Scientist: The target is a bacterial flavodoxin-like fold domain-containing protein, with the sequence: MARQFAAADTIVIAAPYWDLSFPAMVKQYLEFINVVGITFEYTDDGIPRGLCKANKLYYVMTAGGNFVPEDFGYGYVKTLCQSFYGIKDVELISATGLDVYGADVSLILNEAVNKIK

The starting minibinder is: GLLATLLYEVRRMQRNRTPLPPLRPSDRFVIEKGEVRVEILVFGNYFVIAFVKASSEAADRFLRHD

Modelled complex:
């Protein structure tokens, strides 16, 4: 898992927004790929330095509610990428409010798709 | 393109939360188109990860538009 992650030129992670964050299996995956000497290393000063080839990661998510702070799912992955993996360019693709009473789900999703272009 | 496809797939996953199984891909796909190769791992209803092998321009074109 870690060598495949480190060798990619671009990465896409797609996960639902649950309980302020991503699903627990994403964290389990991240723990399996956080391998010193494969995805990152430590400098002599104990600062992480990236070993991943990728310069870009996309994080794709949907959320049911309108209260969707970005810090604890997408933001966690972004910080890990930038601080450990050396993946500088991390972009969020999202659609929120999809389960709110009266939401036009198709319209919300189509508008999110249009912003990708 | 792939980003839009994954947005709709994640919406489906969001609605279908289940107890956490052992970490193992439930599906694997490979897409090859011109200078782009993508390997996709699906982890049940929890997340999808895609590994793109391509130049930045080819990846962007494939992921956003194609």
């Amino acid at each position: 898992m870690a060598r495949q992650f480190a060798a990619a030129d671009t990465i896409v992670i797609a996960a639902p927004y649950w309980d302020l964050s991503f699903p627990a299996m994403v964290k389990q995956y991240l723990e399996f790929i956080n391998v010193v000497g494969i995805t990152f290393e430590y400098t002599d000063d104990g600062i992480p330095r990236g070993l991943c080839k990728a310069n870009k990661l996309y994080y794709v998510m949907t959320a049911g509610g309108n209260f969707v702070p970005e810090d604890f799912g997408y933001g966690y992955v972004k910080t890990l990428c930038q601080s450990f993996y050396g993946i500088k360019d991390v972009e969020l693709i999202s659609a929120t409010g999809l389960d709110v009473y009266g939401a036009d789900v198709s319209l919300i999703l189509n508008e999110a798709v249009n912003k990708i272009k | 393109g792939l980003l839009a496809t994954l947005l709709y797939e994640v919406r489906r996953m969001q609605r279908n939360r289940t107890p956490l199984p052992p970490l193992r891909p439930s599906d694997r796909f490979v897409i090859e188109k011109g200078e782009v190769r993508v390997e996709i791992l699906v982890f049940g209803n929890y997340f999808v990860i895609a590994f793109v092998k391509a130049s930045s321009e080819a990846a962007d074109r494939f992921l956003r538009h194609d």

Colleague: All structures and binding effects here are computed estimates, untested by experiment.

Scientist: The first trial is V10M, in the binder's first helix, where valine rests against target A14, A15, P16, M61 and T62. What is predicted for complex formation?

Colleague: Essentially no change, so the starting design remains the parent, our running best. Methionine trades target P16 and M61 for V60, and its backbone hydrogen-bonds to T62. The site seems to accept a longer nonpolar chain without rewarding it.

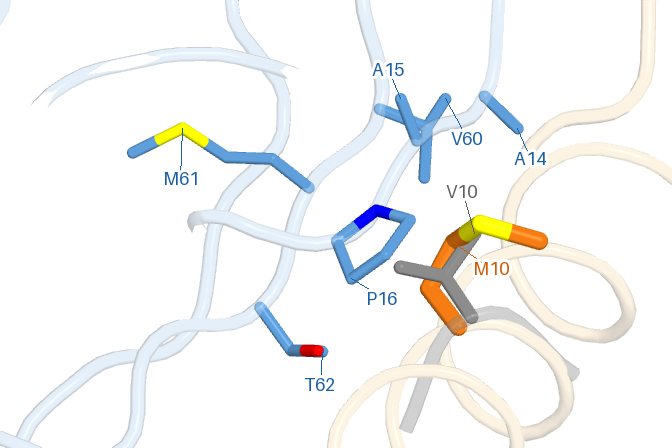
V10M beside target A14, A15, P16, V60, M61 and T62, with the old side chain gray, the new one orange and target residues blue. Each close-up shows one of several predicted models, with close polar atoms joined by dashes; the text goes by what most predictions agree on, which may be fewer bonds.

Scientist: Binder loop residue L23 touches target M1, M25, Q28, Y29 and F32. R64, in the second helix, forms a salt bridge with target E91, contacts I116 and lies near the like-charged K56. Is L23I/R64L worth pursuing?

Colleague: No, it is predicted to bind worse, and the parent stays. The model cannot place this binder reliably, so there are no new contacts to interpret. Altered branching at 23 or lost charge at 64 could be responsible.

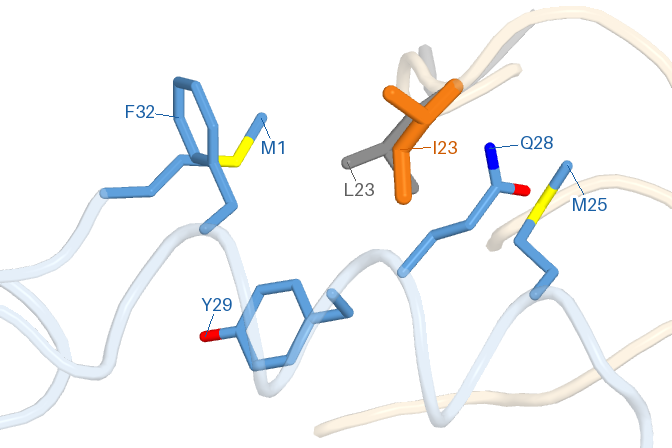
L23I with target M1, M25, Q28, Y29 and F32.

Scientist: A50, in the binder's third strand, touches target V12 and pairs with its backbone. Does A50G weaken binding?

Colleague: No, predicted binding looks unaffected, and we keep the parent. Glycine loses the side-chain contact but retains the backbone hydrogen bond, which probably matters more.

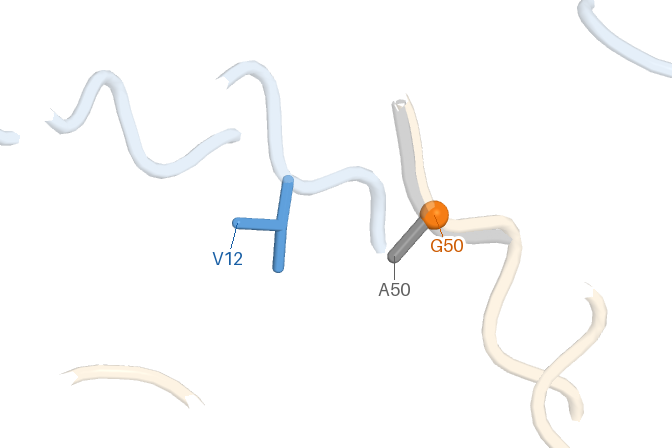
A50G with target V12.

Scientist: On that strand, V48 pairs with the backbone of target A14. Does V48W favour or disfavour binding?

Colleague: Neither, in the prediction, so it is set aside. The pairing persists, but the large ring finds no target contact. Elsewhere, binder V10 gains a backbone hydrogen bond to target T62, and binder M13 leaves target P16.

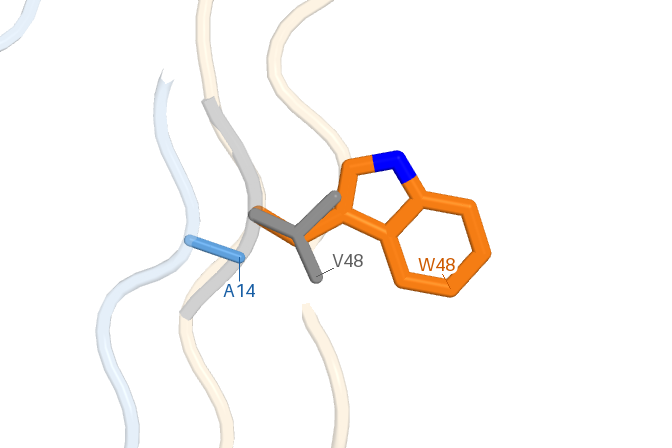
V48W with target A14.

Scientist: Binder K53 ends that strand, forming a salt bridge with target D9 and a hydrogen bond to the A7 backbone, close to the target's own K53. Predict the outcome of K53H.

Colleague: Complex formation is predicted to be unaffected, and the parent stands. Histidine gives up those interactions and rests on target A8. Relief from the neighbouring positive charge may offset the lost bridge.

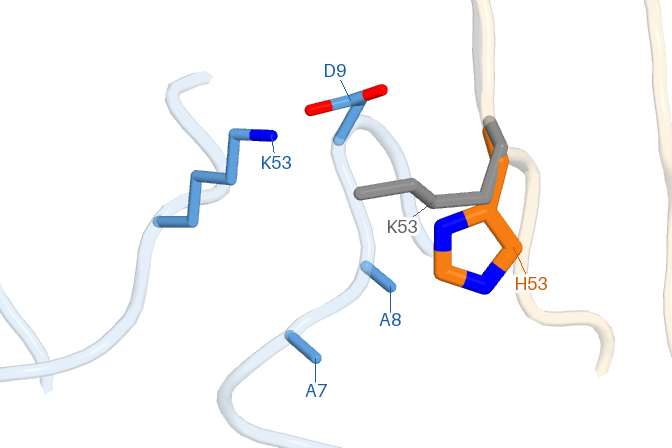
K53H with target A7, A8, D9 and K53.

Scientist: Back at binder V48, with its backbone bond to target A14, is V48I worth pursuing?

Colleague: Not for binding, which is predicted to be unchanged. Only the backbone bond appears here, as with valine and tryptophan, suggesting that the side chain matters little to the target.

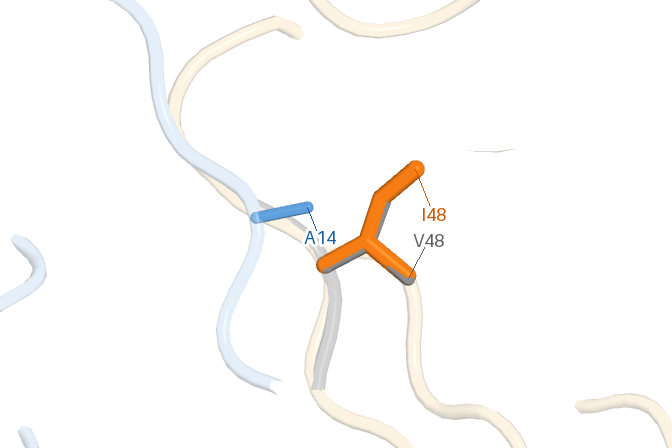
V48I with target A14.

Scientist: In the same strand, binder I49 contacts target F5, I11, I13 and Y29, while V52 touches T10 and pairs with the D9 and T10 backbones. Does I49M/V52F weaken binding?

Colleague: No, modelled binding is about the same, so neither edit is kept. Methionine loses target I11, which binder F51 picks up, and phenylalanine preserves valine's contacts. Binder K53 loses its bridge to target D9. The nonpolar contacts seem to be redistributed without net gain.

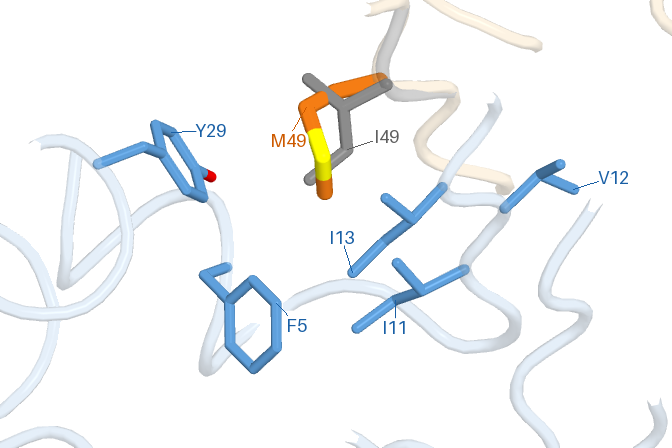
I49M with target F5, I11, V12, I13 and Y29.

Scientist: Binder A4, in the first helix, touches target V113, and loop residue P25 just grazes target M1. Which way does A4V/P25A move binding?

Colleague: Neither way, by prediction, and the parent is retained. Valine also reaches target I116, while alanine has no lasting contact. Binder Y8 loses its hydrogen bond to target N110 and binder L7 leaves target S94, so gains and losses may cancel.

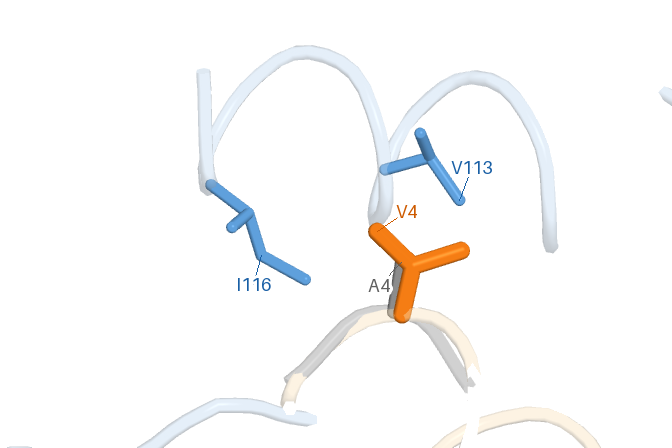
A4V with target V113 and I116.

Scientist: Binder Y46, early in the third strand, lies against target W18, P23 and M25. What does Y46H do to complex formation?

Colleague: It is predicted to favour it strongly, and this becomes the parent. Histidine touches the same residues. Elsewhere, binder R15 gains a salt bridge to target D99, and binder M13 leaves target P16. A smaller, polar ring may fit better, but the contacts don't explain so large a gain.

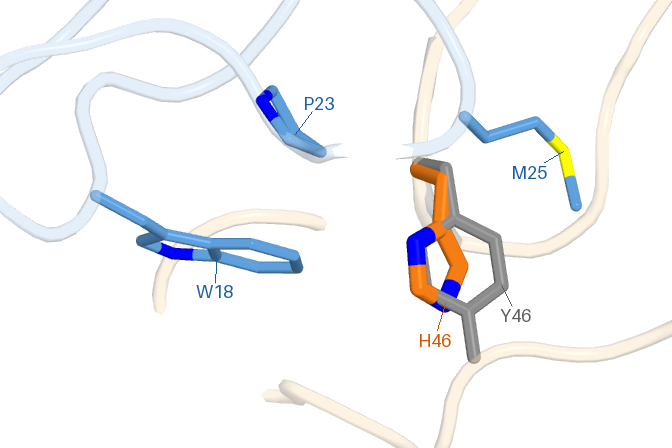
Y46H with target W18, P23 and M25.

Scientist: With binder H46 now against target W18, P23 and M25, is H46L worth pursuing?

Colleague: No, it is predicted to bind far worse, so histidine stays. Leucine has the same neighbours, and binder M13 regains target P16. Since histidine outdoes both tyrosine and leucine, I infer that compact shape and polarity together suit this spot better than hydrophobicity alone.

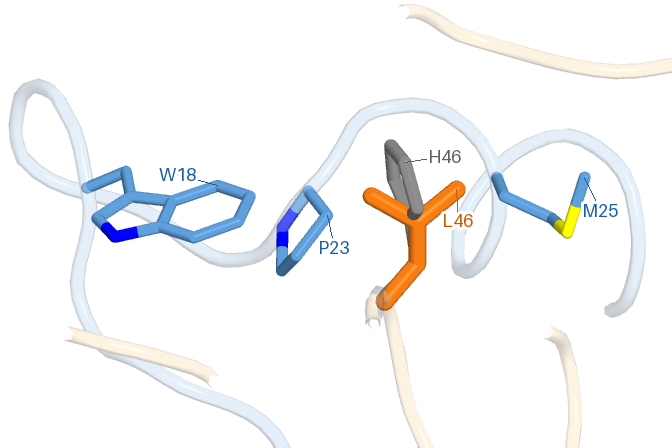
H46L with target W18, P23 and M25.

Scientist: In the second helix, binder D60 now only brushes target Y58. R64 bridges to target E91, touches I116 and hydrogen-bonds to its backbone. Does D60P/R64T weaken binding?

Colleague: Yes, the prediction is weaker binding, and both edits are dropped. Proline still brushes Y58, while threonine touches I116 but loses both polar interactions. That loss could explain it, though proline may also disturb the helix. Both variants lacking R64 fare worse, but each carries another edit.

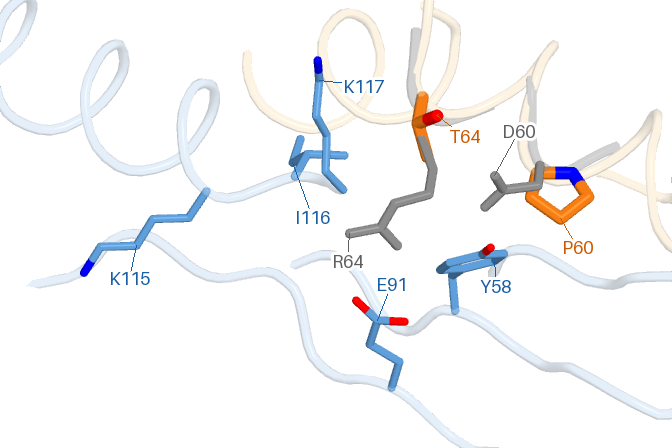
R64T and D60P with target Y58, E91, K115, I116 and K117.

Scientist: Binder R11, in the first helix, bridges to target D99, touches L98 and L109, and hydrogen-bonds to the L98 backbone. Loop residue A54 makes a backbone hydrogen bond to target D9. How does R11F/A54G affect binding?

Colleague: It favours binding in the prediction, and both edits enter the parent. Phenylalanine nestles among target T62, L98, V105 and L109, and glycine keeps the bond to D9. Binder R15 takes over the bond to L98, Q14 gains one to the target A63 backbone, and M13 returns to target P16. An aromatic ring plausibly suits this largely nonpolar patch, but neither edit is isolated.

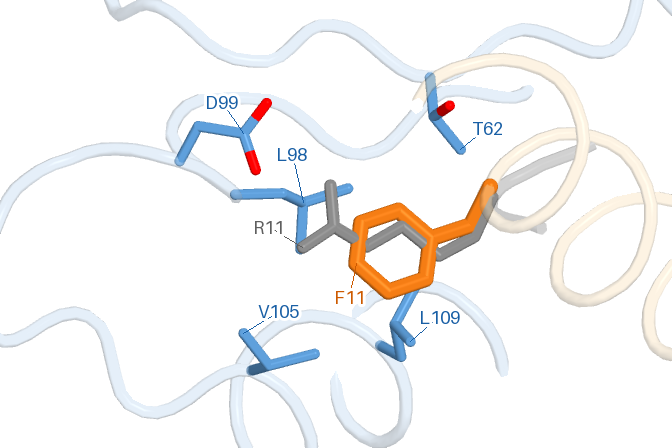
R11F with target T62, L98, D99, V105 and L109.

Scientist: Binder K53 still bridges to target D9 and bonds to the A7 backbone, near target K53. What is expected from K53R?

Colleague: Complex formation is predicted to be disfavoured, so lysine stays. Arginine makes only glancing contact with A7 and D9. Histidine also loses the bridge, without penalty in an earlier parent, so that alone is a poor explanation. Perhaps arginine keeps an unwelcome charge near target K53 without compensation.

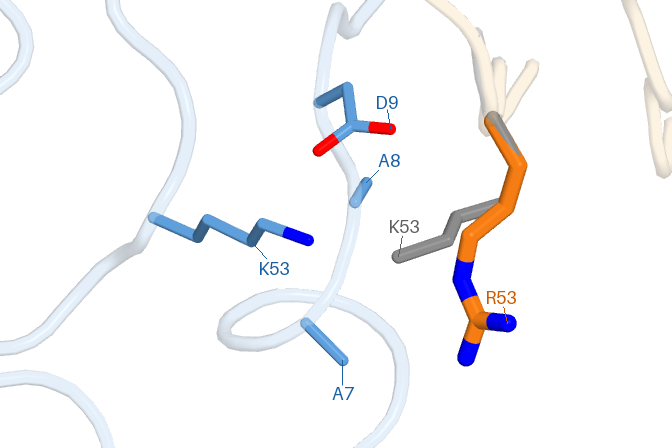
K53R with target A7, A8, D9 and K53.

Scientist: Binder Y8, in the first helix, lies on target L109 and V113 and hydrogen-bonds to N110. Is Y8R worth pursuing?

Colleague: Not for binding, as the prediction hardly moves, and tyrosine stays. Arginine keeps the bond to N110 but loses the nonpolar contacts, suggesting that the ring is dispensable.

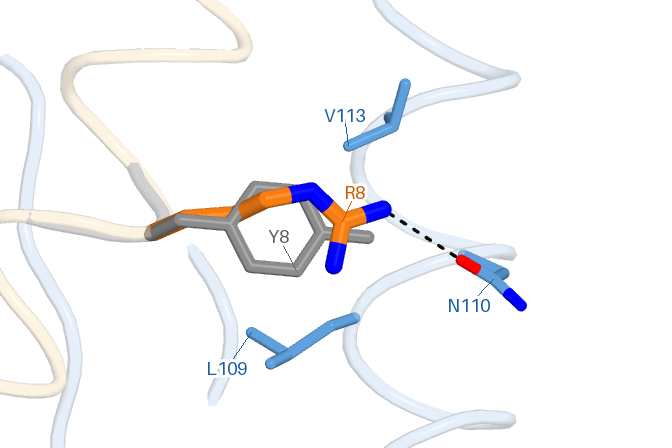
Y8R with target L109, N110 and V113.

Scientist: Binder A58, in the second helix, has no persistent target contact. Does A58K weaken binding?

Colleague: No, computed binding looks unaffected, and the parent is unchanged. Lysine doesn't engage the target either, so its charge probably has little to act on.

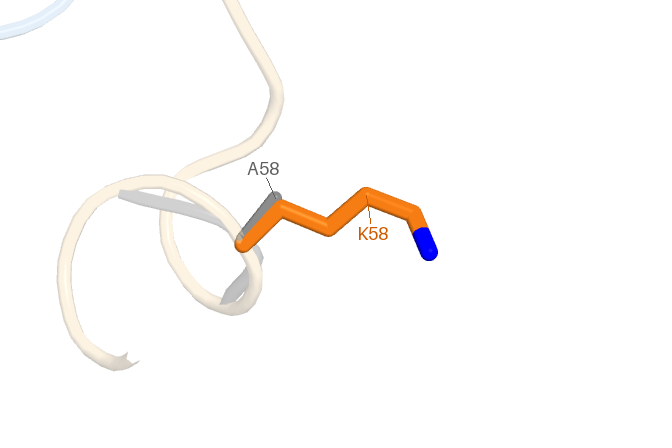
A58K, with no target residue close enough to draw.

Scientist: Binder S56, in that helix, also lacks a stable contact. Does S56D help or hinder binding?

Colleague: It is predicted to do neither and is not kept. Aspartate only skims target D9, T10 and N55, apparently too loosely to matter.

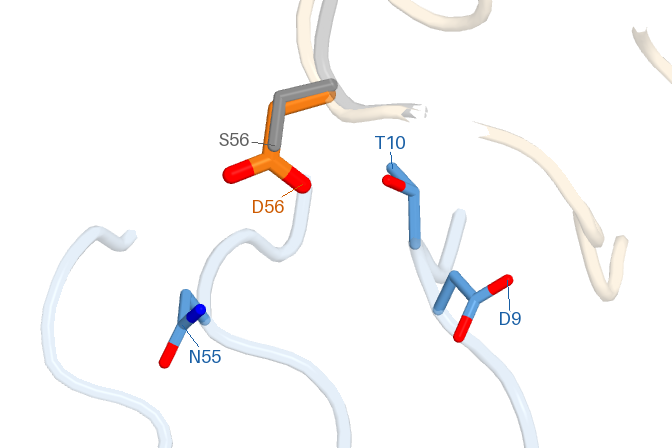
S56D with target D9, T10 and N55.

Scientist: Binder P21, in the loop after the first helix, rests on target M25. Predict the outcome of P21G.

Colleague: Complex formation is predicted to be favoured, making this the parent. Glycine only grazes target M25 and Q28, while binder F43 loses target Y29 and binder H46 loses target P23. Those losses don't explain the gain, though a more flexible loop might settle with less strain.

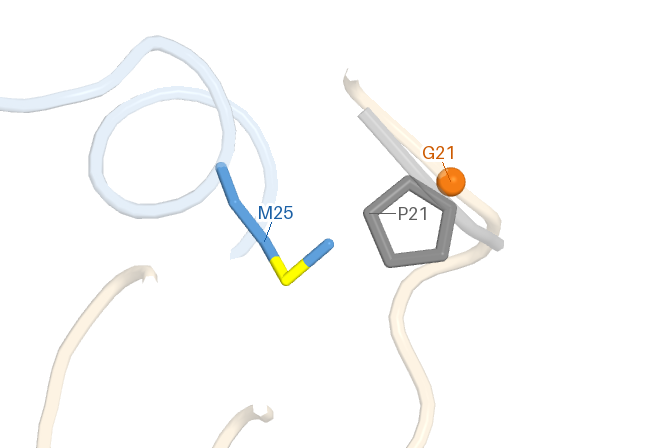
P21G with target M25.

Scientist: Binder R15, in the first helix, bridges to target D99 and hydrogen-bonds to the L98 backbone. Is R15G worth pursuing?

Colleague: Not for binding, which is predicted to stay about the same, so arginine remains. Glycine loses both interactions, and binder Q14 loses its backbone bond to target W18. These polar links apparently add little net benefit, perhaps because water competes for them.

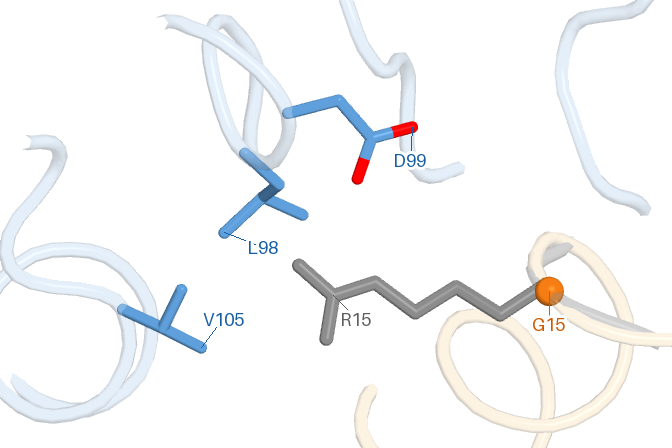
R15G with target L98, D99 and V105.

Scientist: Which design is best overall?

Colleague: The one carrying R11F/P21G/Y46H/A54G. It is predicted to bind far better than the start, with a confidently modelled interface. Its sequence is: GLLATLLYEVFRMQRNRTPLGPLRPSDRFVIEKGEVRVEILVFGNHFVIAFVKGSSEAADRFLRHD

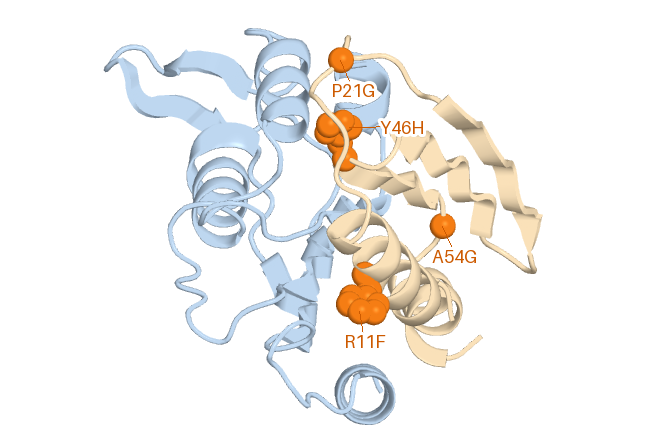
The final complex, with the target pale blue, the binder pale orange and side chains that differ from the start as orange spheres.

Scientist: What does this target want from a binder?

Colleague: The predictions favour a strand and a helix working together. Binder positions 48, 50 and 52 pair through their backbones with the target between D9 and A14, and tolerate the substitutions tried. Between them, nonpolar F47, I49 and F51 cover target residues including F5, I11, I13 and Y29. The first helix supplies nonpolar L3, L6, L7 and V10, while Q14 hydrogen-bonds to target T62 and D99.

The clearest predicted preferences are histidine at binder 46, beside target M25, and glycine at 21. Phenylalanine at 11, against target L98, V105 and L109, is favoured together with glycine at 54.

They argue against leucine at binder 46 and arginine at 53. Keeping L23 and R64 and avoiding proline at 60 is prudent, though the evidence comes from paired edits. Extra bulk at 48 or charge at 56 or 58 brings no predicted gain.